The site on subunit S of a bacterial type I restriction-modification system poses a problem of mixed chemistry. Acidic side chains lie along a helix and the loop after it, while the same small surface also offers a leucine, a histidine, a tyrosine and an arginine. A binder, here a nanobody, has to cover this patch while compensating its polar groups for the water they lose.

Target sequence: MKHEPRKKLGSNIRQLRRSQGLSQEKLAEKADLHRTYIGAIERGERNVSLDNIVAIAHALGVPASKLLEGVD

Starting nanobody: QVQLVESVGGLVQPGDSLRLSCAASGPISDDYRMAWFRQVPGKEREFVSHIMWTGLSKYADSVEGRFTISRDSAKRTVYLQMNTLAPEDTAAYYCAAMSNEIRPRQVKEDEASWGQGTLVTVSS

Predicted structure:
């Protein structure tokens, strides 16, 4: 069975970002990352490093485990 | 490979201003991040400022309000305007370019392309 961990992570990030009314640009600013990278992550196009998962979680005010819900 | 050409630095007096430039050539995308670092002899290289192609910029606390980073996207050049220079700003200044997944404040030596550095000396 083929898993889609990058897409699930990206979906989780997008949902949390949107629930807080943040643009991709604002999330990128808060995480000290490039907006185009945030966009690619949310589309499931990047294998995101642990350090960047943590940085995004911190920028969203959630534990990193929240971003990984349903990722398997 | 990305190549970086930095402007000449200089010797200046306290309170003076100086502007550095860094031109990037080679295979660089619009979303590469560019940054300035500096190194005092005997100390680790430290972050100074970075700018993204979108115009977002950040500064080290020690230079905020005095230094301004800017870019000329048509020429893929970044500038560092250094105002109100003080002796503690004396350092070799380095330009760096890195891919969009790298956080500049935490970049490792092998995660970026580096210029050769340019010396800025502020007399005491």
């Amino acid at each position: 069975m083929k898993h889609e961990p990058r897409k699930k992570l990206g979906s989780n990030i997008r949902q949390l970002r949107r629930s807080q009314g943040l643009s991709q640009e604002k999330l990128a600013e808060k995480a000290d990352l490039h907006r185009t990278y945030i966009g690619a992550i949310e589309r499931g196009e990047r294998n995101v490093s642990l350090d960047n998962i943590v940085a995004i979680a911190h920028a969203l005010g959630v534990p990193a485990s929240k971003l990984l819900e349903g990722v398997d | 490979q990305v190549q970086l050409v930095e402007s000449v630095g200089g010797l200046v007096q306290p309170g003076d201003s100086l502007r550095l430039s860094c031109a990037a050539s080679g295979p660089i995308s619009d979303d590469y991040r560019m940054a300035w670092f500096r190194q005092v002899p005997g100390k680790e290289r430290e972050f100074v400022s970075h700018i993204m192609w979108t115009g977002l910029s950040k500064y080290a606390d020690s230079v905020e309000g005095r230094f301004t980073i800017s870019r000329d996207s048509a020429k893929r050049t970044v500038y560092l305007q250094m105002n109100t220079l003080a002796p503690e700003d004396t350092a070799a200044y380095y330009c760096a370019a890195m891919s969009n997944e790298i956080r500049p404040r935490q970049v490792k030596e092998d995660e970026a392309s580096w210029g050769q550095g340019t010396l800025v000396t502020v007399s005491s």

All structures and binding outcomes here are computed, and none is measured. Residues are numbered sequentially along each chain, without an antibody numbering scheme.

## Round 1: T54S and K58R

The paired T54S and K58R substitutions leave predicted affinity about the same. Both sit in CDR2, at the interface's edge. Ser54 grazes target Glu25 as threonine does, and Arg58 brushes target Glu29 as well as the Asp32 that lysine reaches. Neither conservative change is kept.

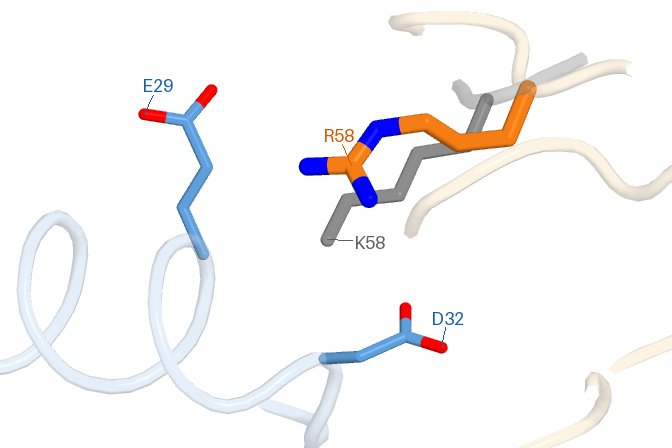
K58R near target Glu29 and Asp32, with the old side chain gray, the new one orange and target residues blue. Each close-up shows one of several predicted models, with close polar atoms joined by dashes; only those that persist from model to model count as bonds in the text.

## Round 2: R103S

With R103S in place, predicted binding falls. In CDR3, Arg103 hydrogen-bonds to the backbone of target Ala31 and rests against target Leu33 and Ala55. Serine is probably too short for either job, and the variant has no reliable pose. Arg103 stays.

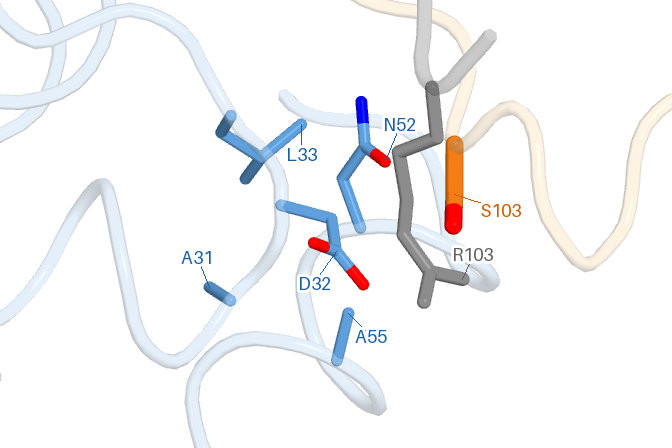
R103S with target Ala31, Asp32, Leu33, Asn52 and Ala55.

## Round 3: E101W

The model estimates that E101W diminishes binding. Glu101 in CDR3 lies against target Tyr37, forms a salt bridge with target Arg46 and hydrogen-bonds through its backbone to target Asn52. Tryptophan removes the charge and adds bulk, but its uncertain placement leaves the cause open. It is dropped.

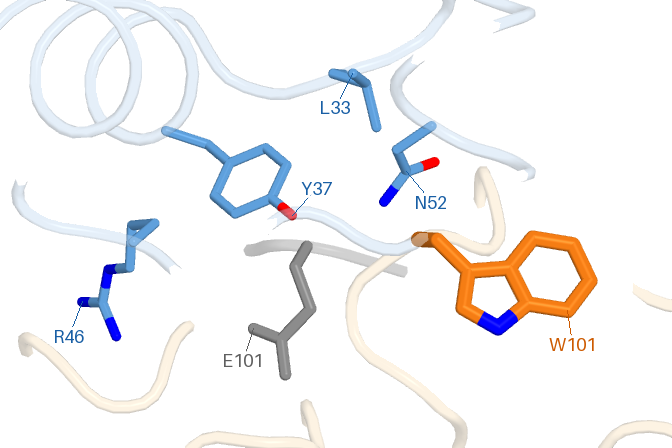
E101W with target Leu33, Tyr37, Arg46 and Asn52.

## Round 4: K58R and P104T

Together, K58R and P104T compromise predicted affinity. Binder Lys58 and Pro104 only skim target Asp32, so their contacts explain little, and the variant lacks a dependable pose. Losing proline might loosen CDR3, though the two effects are not separated. Both are discarded.

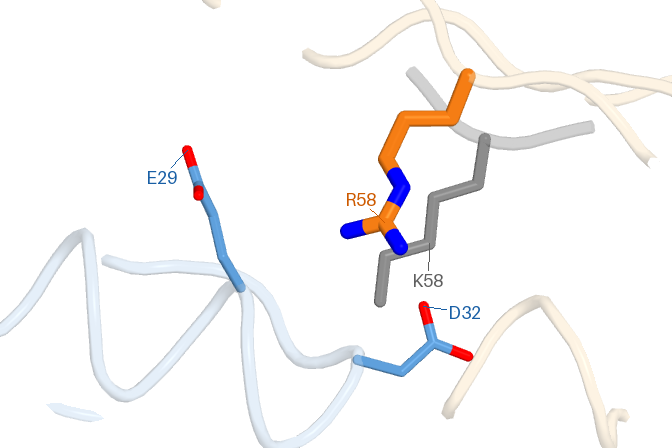
K58R beside target Glu29 and Asp32.

## Round 5: D31L

With D31L, modelled binding drops. Asp31 in CDR1 sits against target His34 and Thr36 and hydrogen-bonds to the threonine. Leucine's side chain cannot make that bond, which may be why the variant cannot be placed with confidence. Asp31 remains.

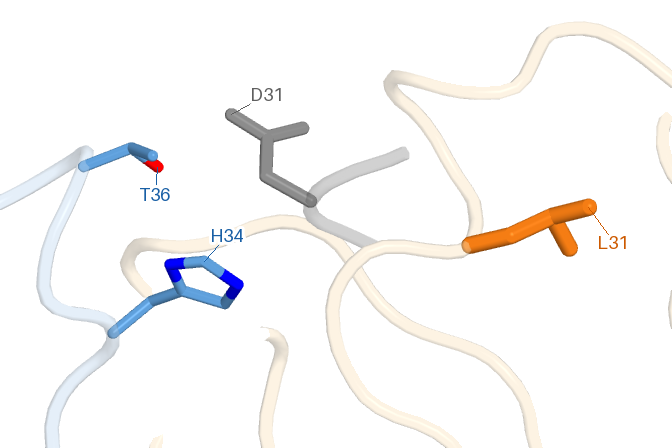
D31L, laid onto the earlier design's pose, with target His34 and Thr36.

## Round 6: E101M

The model predicts that E101M weakens binding. Methionine retains a flexible chain that could lie on target Tyr37, but has no charge to pair with target Arg46. No trustworthy pose emerges, and the starting nanobody is still the best design so far.

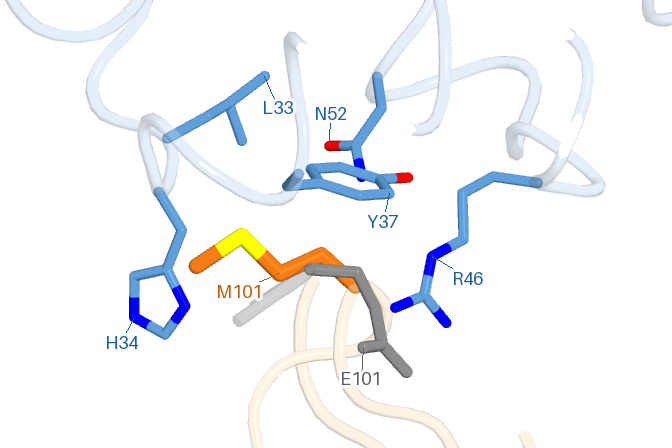
E101M with target Leu33, His34, Tyr37, Arg46 and Asn52.

## Round 7: T54R and E101Y

The T54R and E101Y substitutions boost predicted affinity. Binder Tyr101 keeps the packing against target Tyr37 and the backbone bond to target Asn52, while giving up the salt bridge. Binder Arg54, like threonine, only grazes target Glu25.

Added positive charge may suit the acidic helix, or the new ring may suit target Tyr37, but the contacts do not settle it. Both substitutions are carried forward.

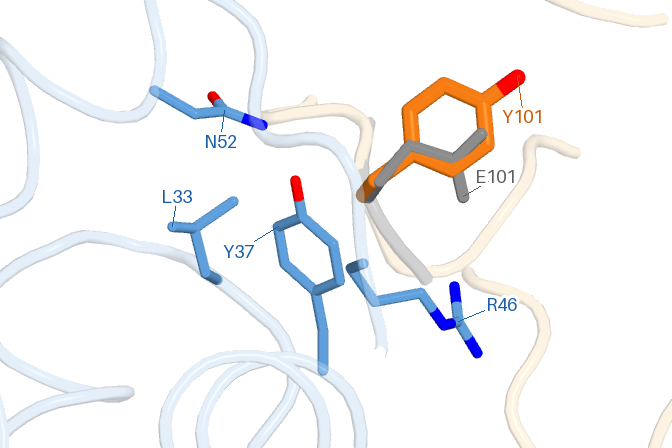
E101Y with target Leu33, Tyr37, Arg46 and Asn52.

## Round 8: N100Y

With N100Y in place, predicted binding falls sharply. Asn100 in CDR3 fits against target His34 and Tyr37 and hydrogen-bonds to target Thr36. A tyrosine ring is plausibly too large for this polar niche, and the variant finds no convincing pose. Asn100 is retained.

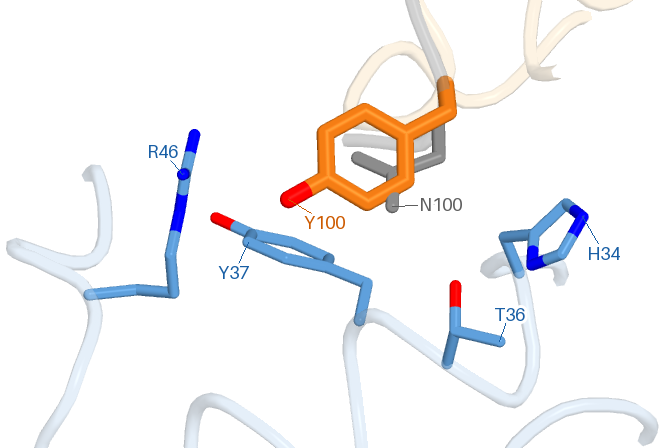
N100Y with target His34, Thr36, Tyr37 and Arg46.

## Round 9: L56K

The model estimates that L56K leaves binding essentially unchanged. Leu56 in CDR2 hardly reaches target Glu29, whereas lysine lies against it and forms a salt bridge. The new charge also comes near target Lys26, and that repulsion may cancel the gain. Leu56 stays.

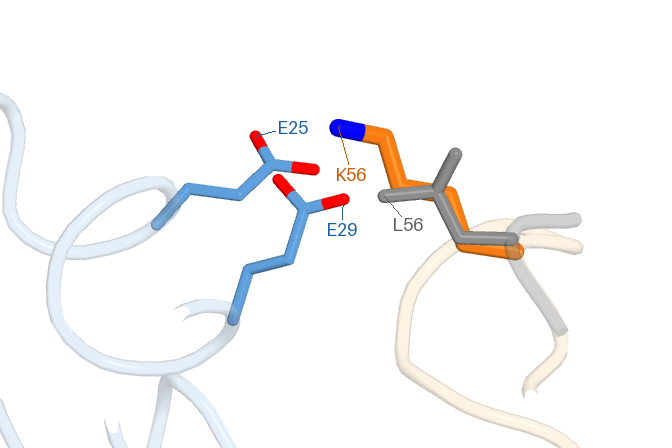
L56K near target Glu25 and Glu29.

## Round 10: R33S and K58R

Combining R33S and K58R severely compromises predicted affinity. Arg33 in CDR1 holds target Asp32 by a salt bridge and a hydrogen bond to its backbone, and leans on target Leu33. In the best design so far, binder Lys58 also pairs with that aspartate and bonds to the backbone of target Glu29.

The variant has no reliable pose and is set aside. Disrupting this network is a likely cause, but either substitution could contribute.

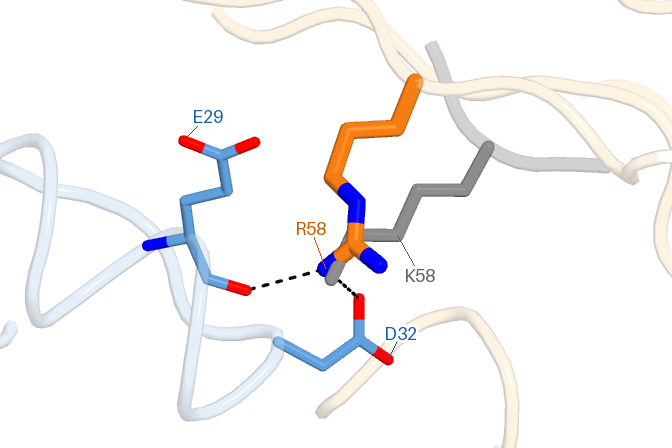
K58R with target Glu29 and Asp32.

## Round 11: L56Q

With L56Q, computed binding declines. Glutamine touches target Glu29 as lightly as leucine does, but nearby binder Trp53 loses its packing against target Glu25 and Arg35. The cost may therefore be indirect, through a shift in CDR2. The substitution is not kept.

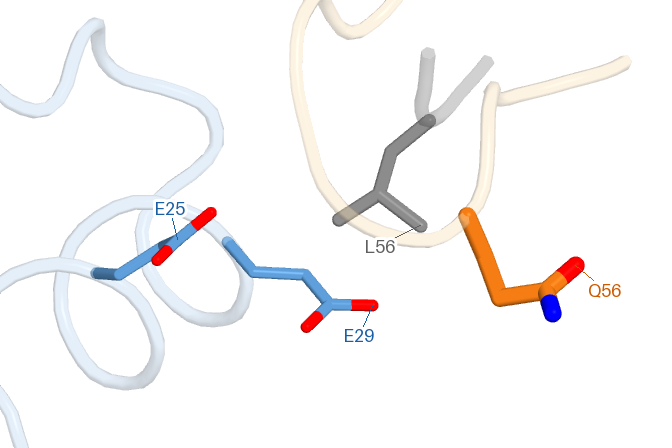
L56Q near target Glu25 and Glu29.

## Round 12: W53R

The model estimates that W53R boosts binding. Trp53 in CDR2 hydrogen-bonds to target Glu25 and rests on both it and target Arg35. Arginine still lies against target Glu25 and forms salt bridges with it and target Glu29, although binder Lys58 loses its bond to the latter's backbone.

The two glutamates are about a helical turn apart, a spacing that appears to suit arginine's broad, positive head. Arg53 joins Arg54 and Tyr101 in the best design so far.

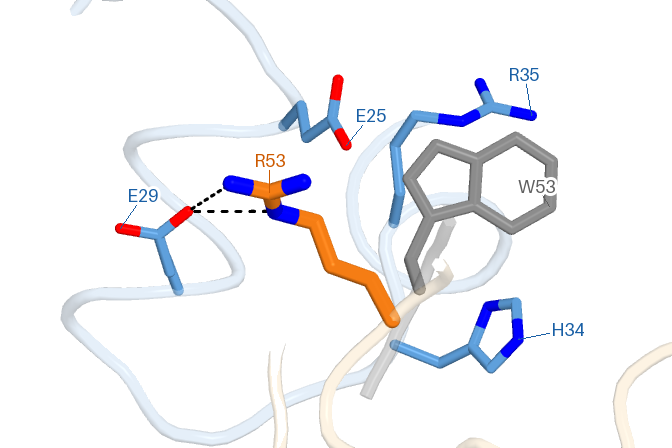
W53R with target Glu25, Glu29, His34 and Arg35.

## Round 13: R33L

The R33L substitution greatly reduces predicted affinity. Binder Arg33 engages both the charge and the backbone of target Asp32 while lying across target Leu33 and His34. Leucine could offer only packing, and no credible pose results. This single change suggests that arginine's polar head matters, and Arg33 stays.

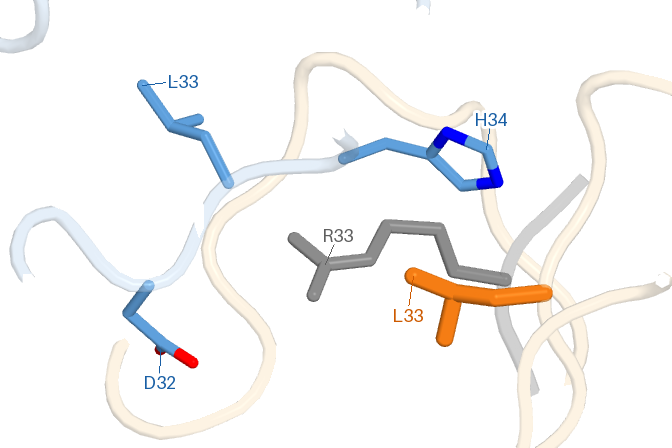
R33L with target Asp32, Leu33 and His34.

## Round 14: M52F and Y101E

With M52F and Y101E in place, predicted binding falls. Phe52 in CDR2 contacts target Glu29 and Asp32, as methionine does. Binder Glu101 keeps tyrosine's contacts with target Tyr37 and Asn52, but shows no salt bridge here. These unchanged contacts do not explain the loss, and the pair is dropped.

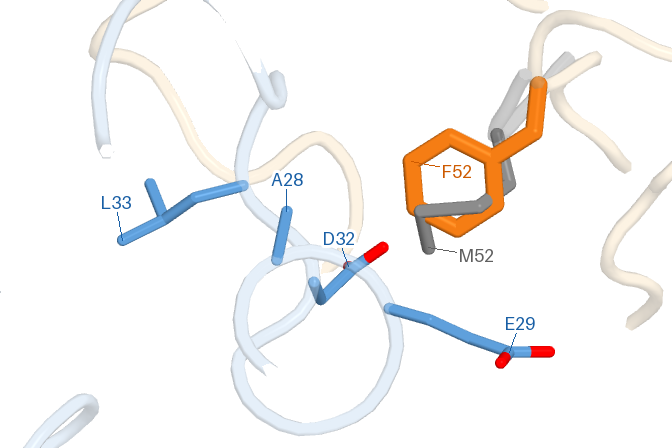
M52F with target Ala28, Glu29, Asp32 and Leu33.

## Round 15: D31G and Y101F

The model predicts that D31G with Y101F diminishes binding. Binder Gly31 loses aspartate's hydrogen bond to target Thr36 and only brushes that residue and target His34. Binder Phe101 preserves the contacts with target Tyr37 and Asn52, and binder Arg53 gains packing against target Glu29.

The missing bond is a plausible cause, consistent with round 5, but it is not isolated. Neither substitution is kept.

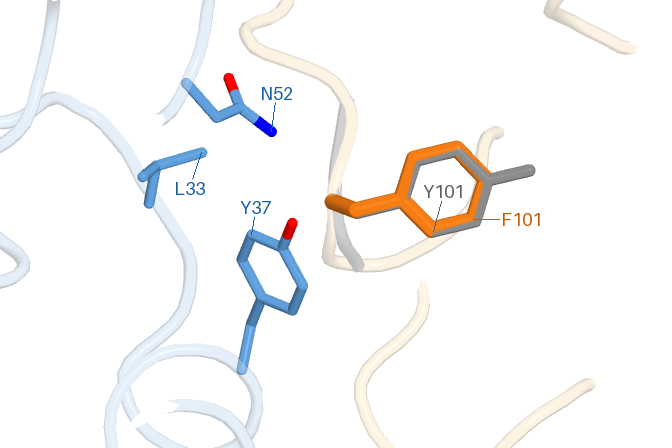
Y101F with target Leu33, Tyr37 and Asn52.

## Round 16: K58R

The K58R substitution alone sharply lowers predicted affinity. Binder Lys58 has no persistent target contact in the best design so far, and the variant cannot be placed reliably, so contacts give no explanation. The tolerance seen alongside T54S in round 1 does not carry over. Lys58 remains.

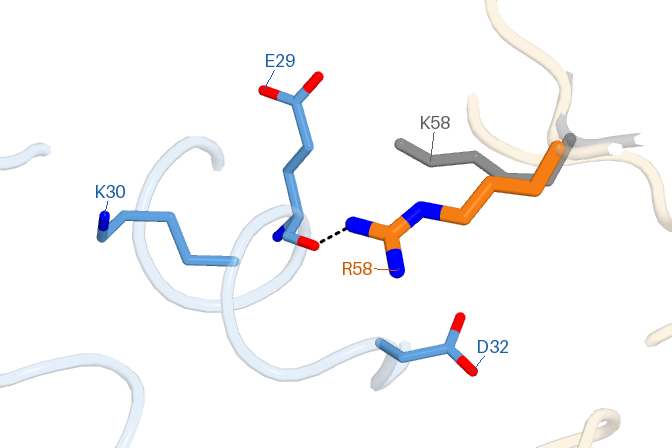
K58R with target Glu29, Lys30 and Asp32.

## Round 17: L56K

With L56K in this background, modelled binding drops steeply. Binder Leu56 now rests against target Glu29, and the lysine variant has no dependable pose. The only sequence difference from the neutral result in round 9 is binder Arg53, which already pairs with that glutamate. Another positive charge may compete with it or repel it. Leu56 is retained.

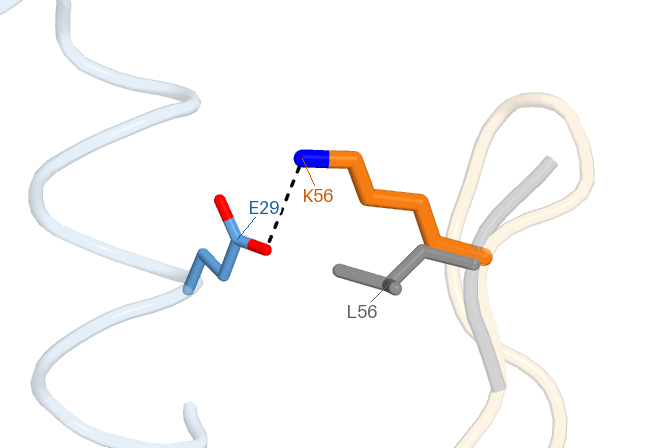
L56K beside target Glu29.

## Round 18: M52F

The model estimates that M52F alone greatly diminishes binding. Binder Met52 fits against target Glu29 and Asp32, while the variant's placement is uncertain. A rigid ring may adapt less well than flexible methionine, although round 14 shows that it can reach the same residues. Met52 stays.

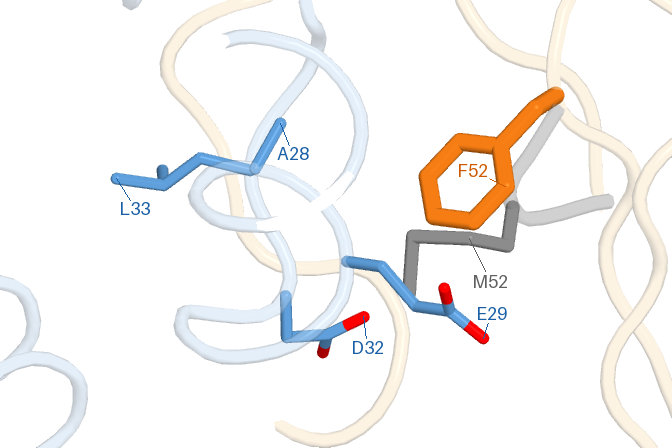
M52F near target Ala28, Glu29, Asp32 and Leu33.

## Round 19: Y101E

The Y101E substitution boosts predicted affinity. Binder Glu101 keeps the packing on target Tyr37 and the backbone bond to target Asn52, and regains the salt bridge with target Arg46, the likely source of the gain. It is carried forward.

This points to M52F as the liability in round 14. It also hints that T54R drives the gain in round 7, though that substitution is never tested alone.

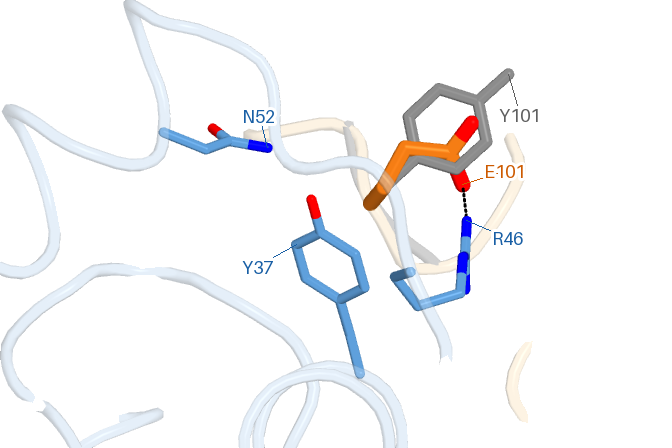
Y101E with target Tyr37, Arg46 and Asn52.

## The resulting design

The best design overall comes from round 19: QVQLVESVGGLVQPGDSLRLSCAASGPISDDYRMAWFRQVPGKEREFVSHIMRRGLSKYADSVEGRFTISRDSAKRTVYLQMNTLAPEDTAAYYCAAMSNEIRPRQVKEDEASWGQGTLVTVSS

It differs from the start only by W53R and T54R, since position 101 is glutamate again. Its predicted binding is far better than that of the start, and the modelled interface is moderately confident.

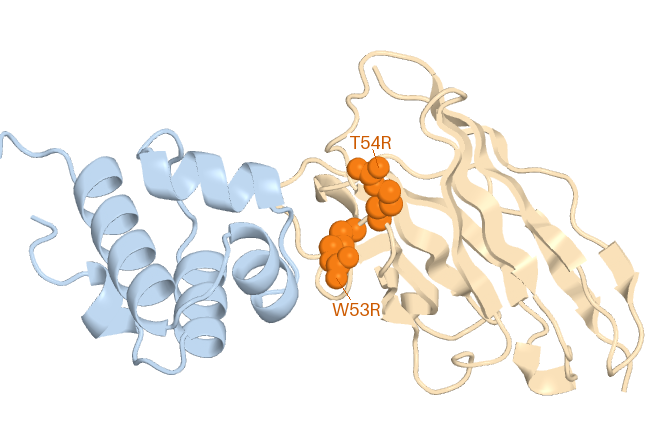
The whole final complex, with the target pale blue, the binder pale orange and the side chains that differ from the start as orange spheres.

## What this target wants

The predictions favor well-placed positive charge facing the target's acidic stretch. Binder Arg53 spans target Glu25 and Glu29, with binder Arg54 a possible help nearby, while binder Arg33 and His50 hold target Asp32. Beside these charges, the preferred binder residues are flexible, nonpolar Met52 and uncharged Leu56.

Across the rest of the site, they favor compact hydrogen-bonding side chains, binder Asp31 and Asn100, around target His34 and Thr36. Binder Glu101 supplies an acid for target Arg46, and the long side chain of binder Arg103 covers target Leu33 and Ala55.

On the binder, the predictions argue against replacing the arginines at 33 and 103 with shorter residues, removing the polar group at 31, and putting aromatic rings at 52 or 100. They also disfavor tryptophan or methionine at 101, glutamine at 56 and, once Arg53 is present, lysine at 56 or arginine at 58.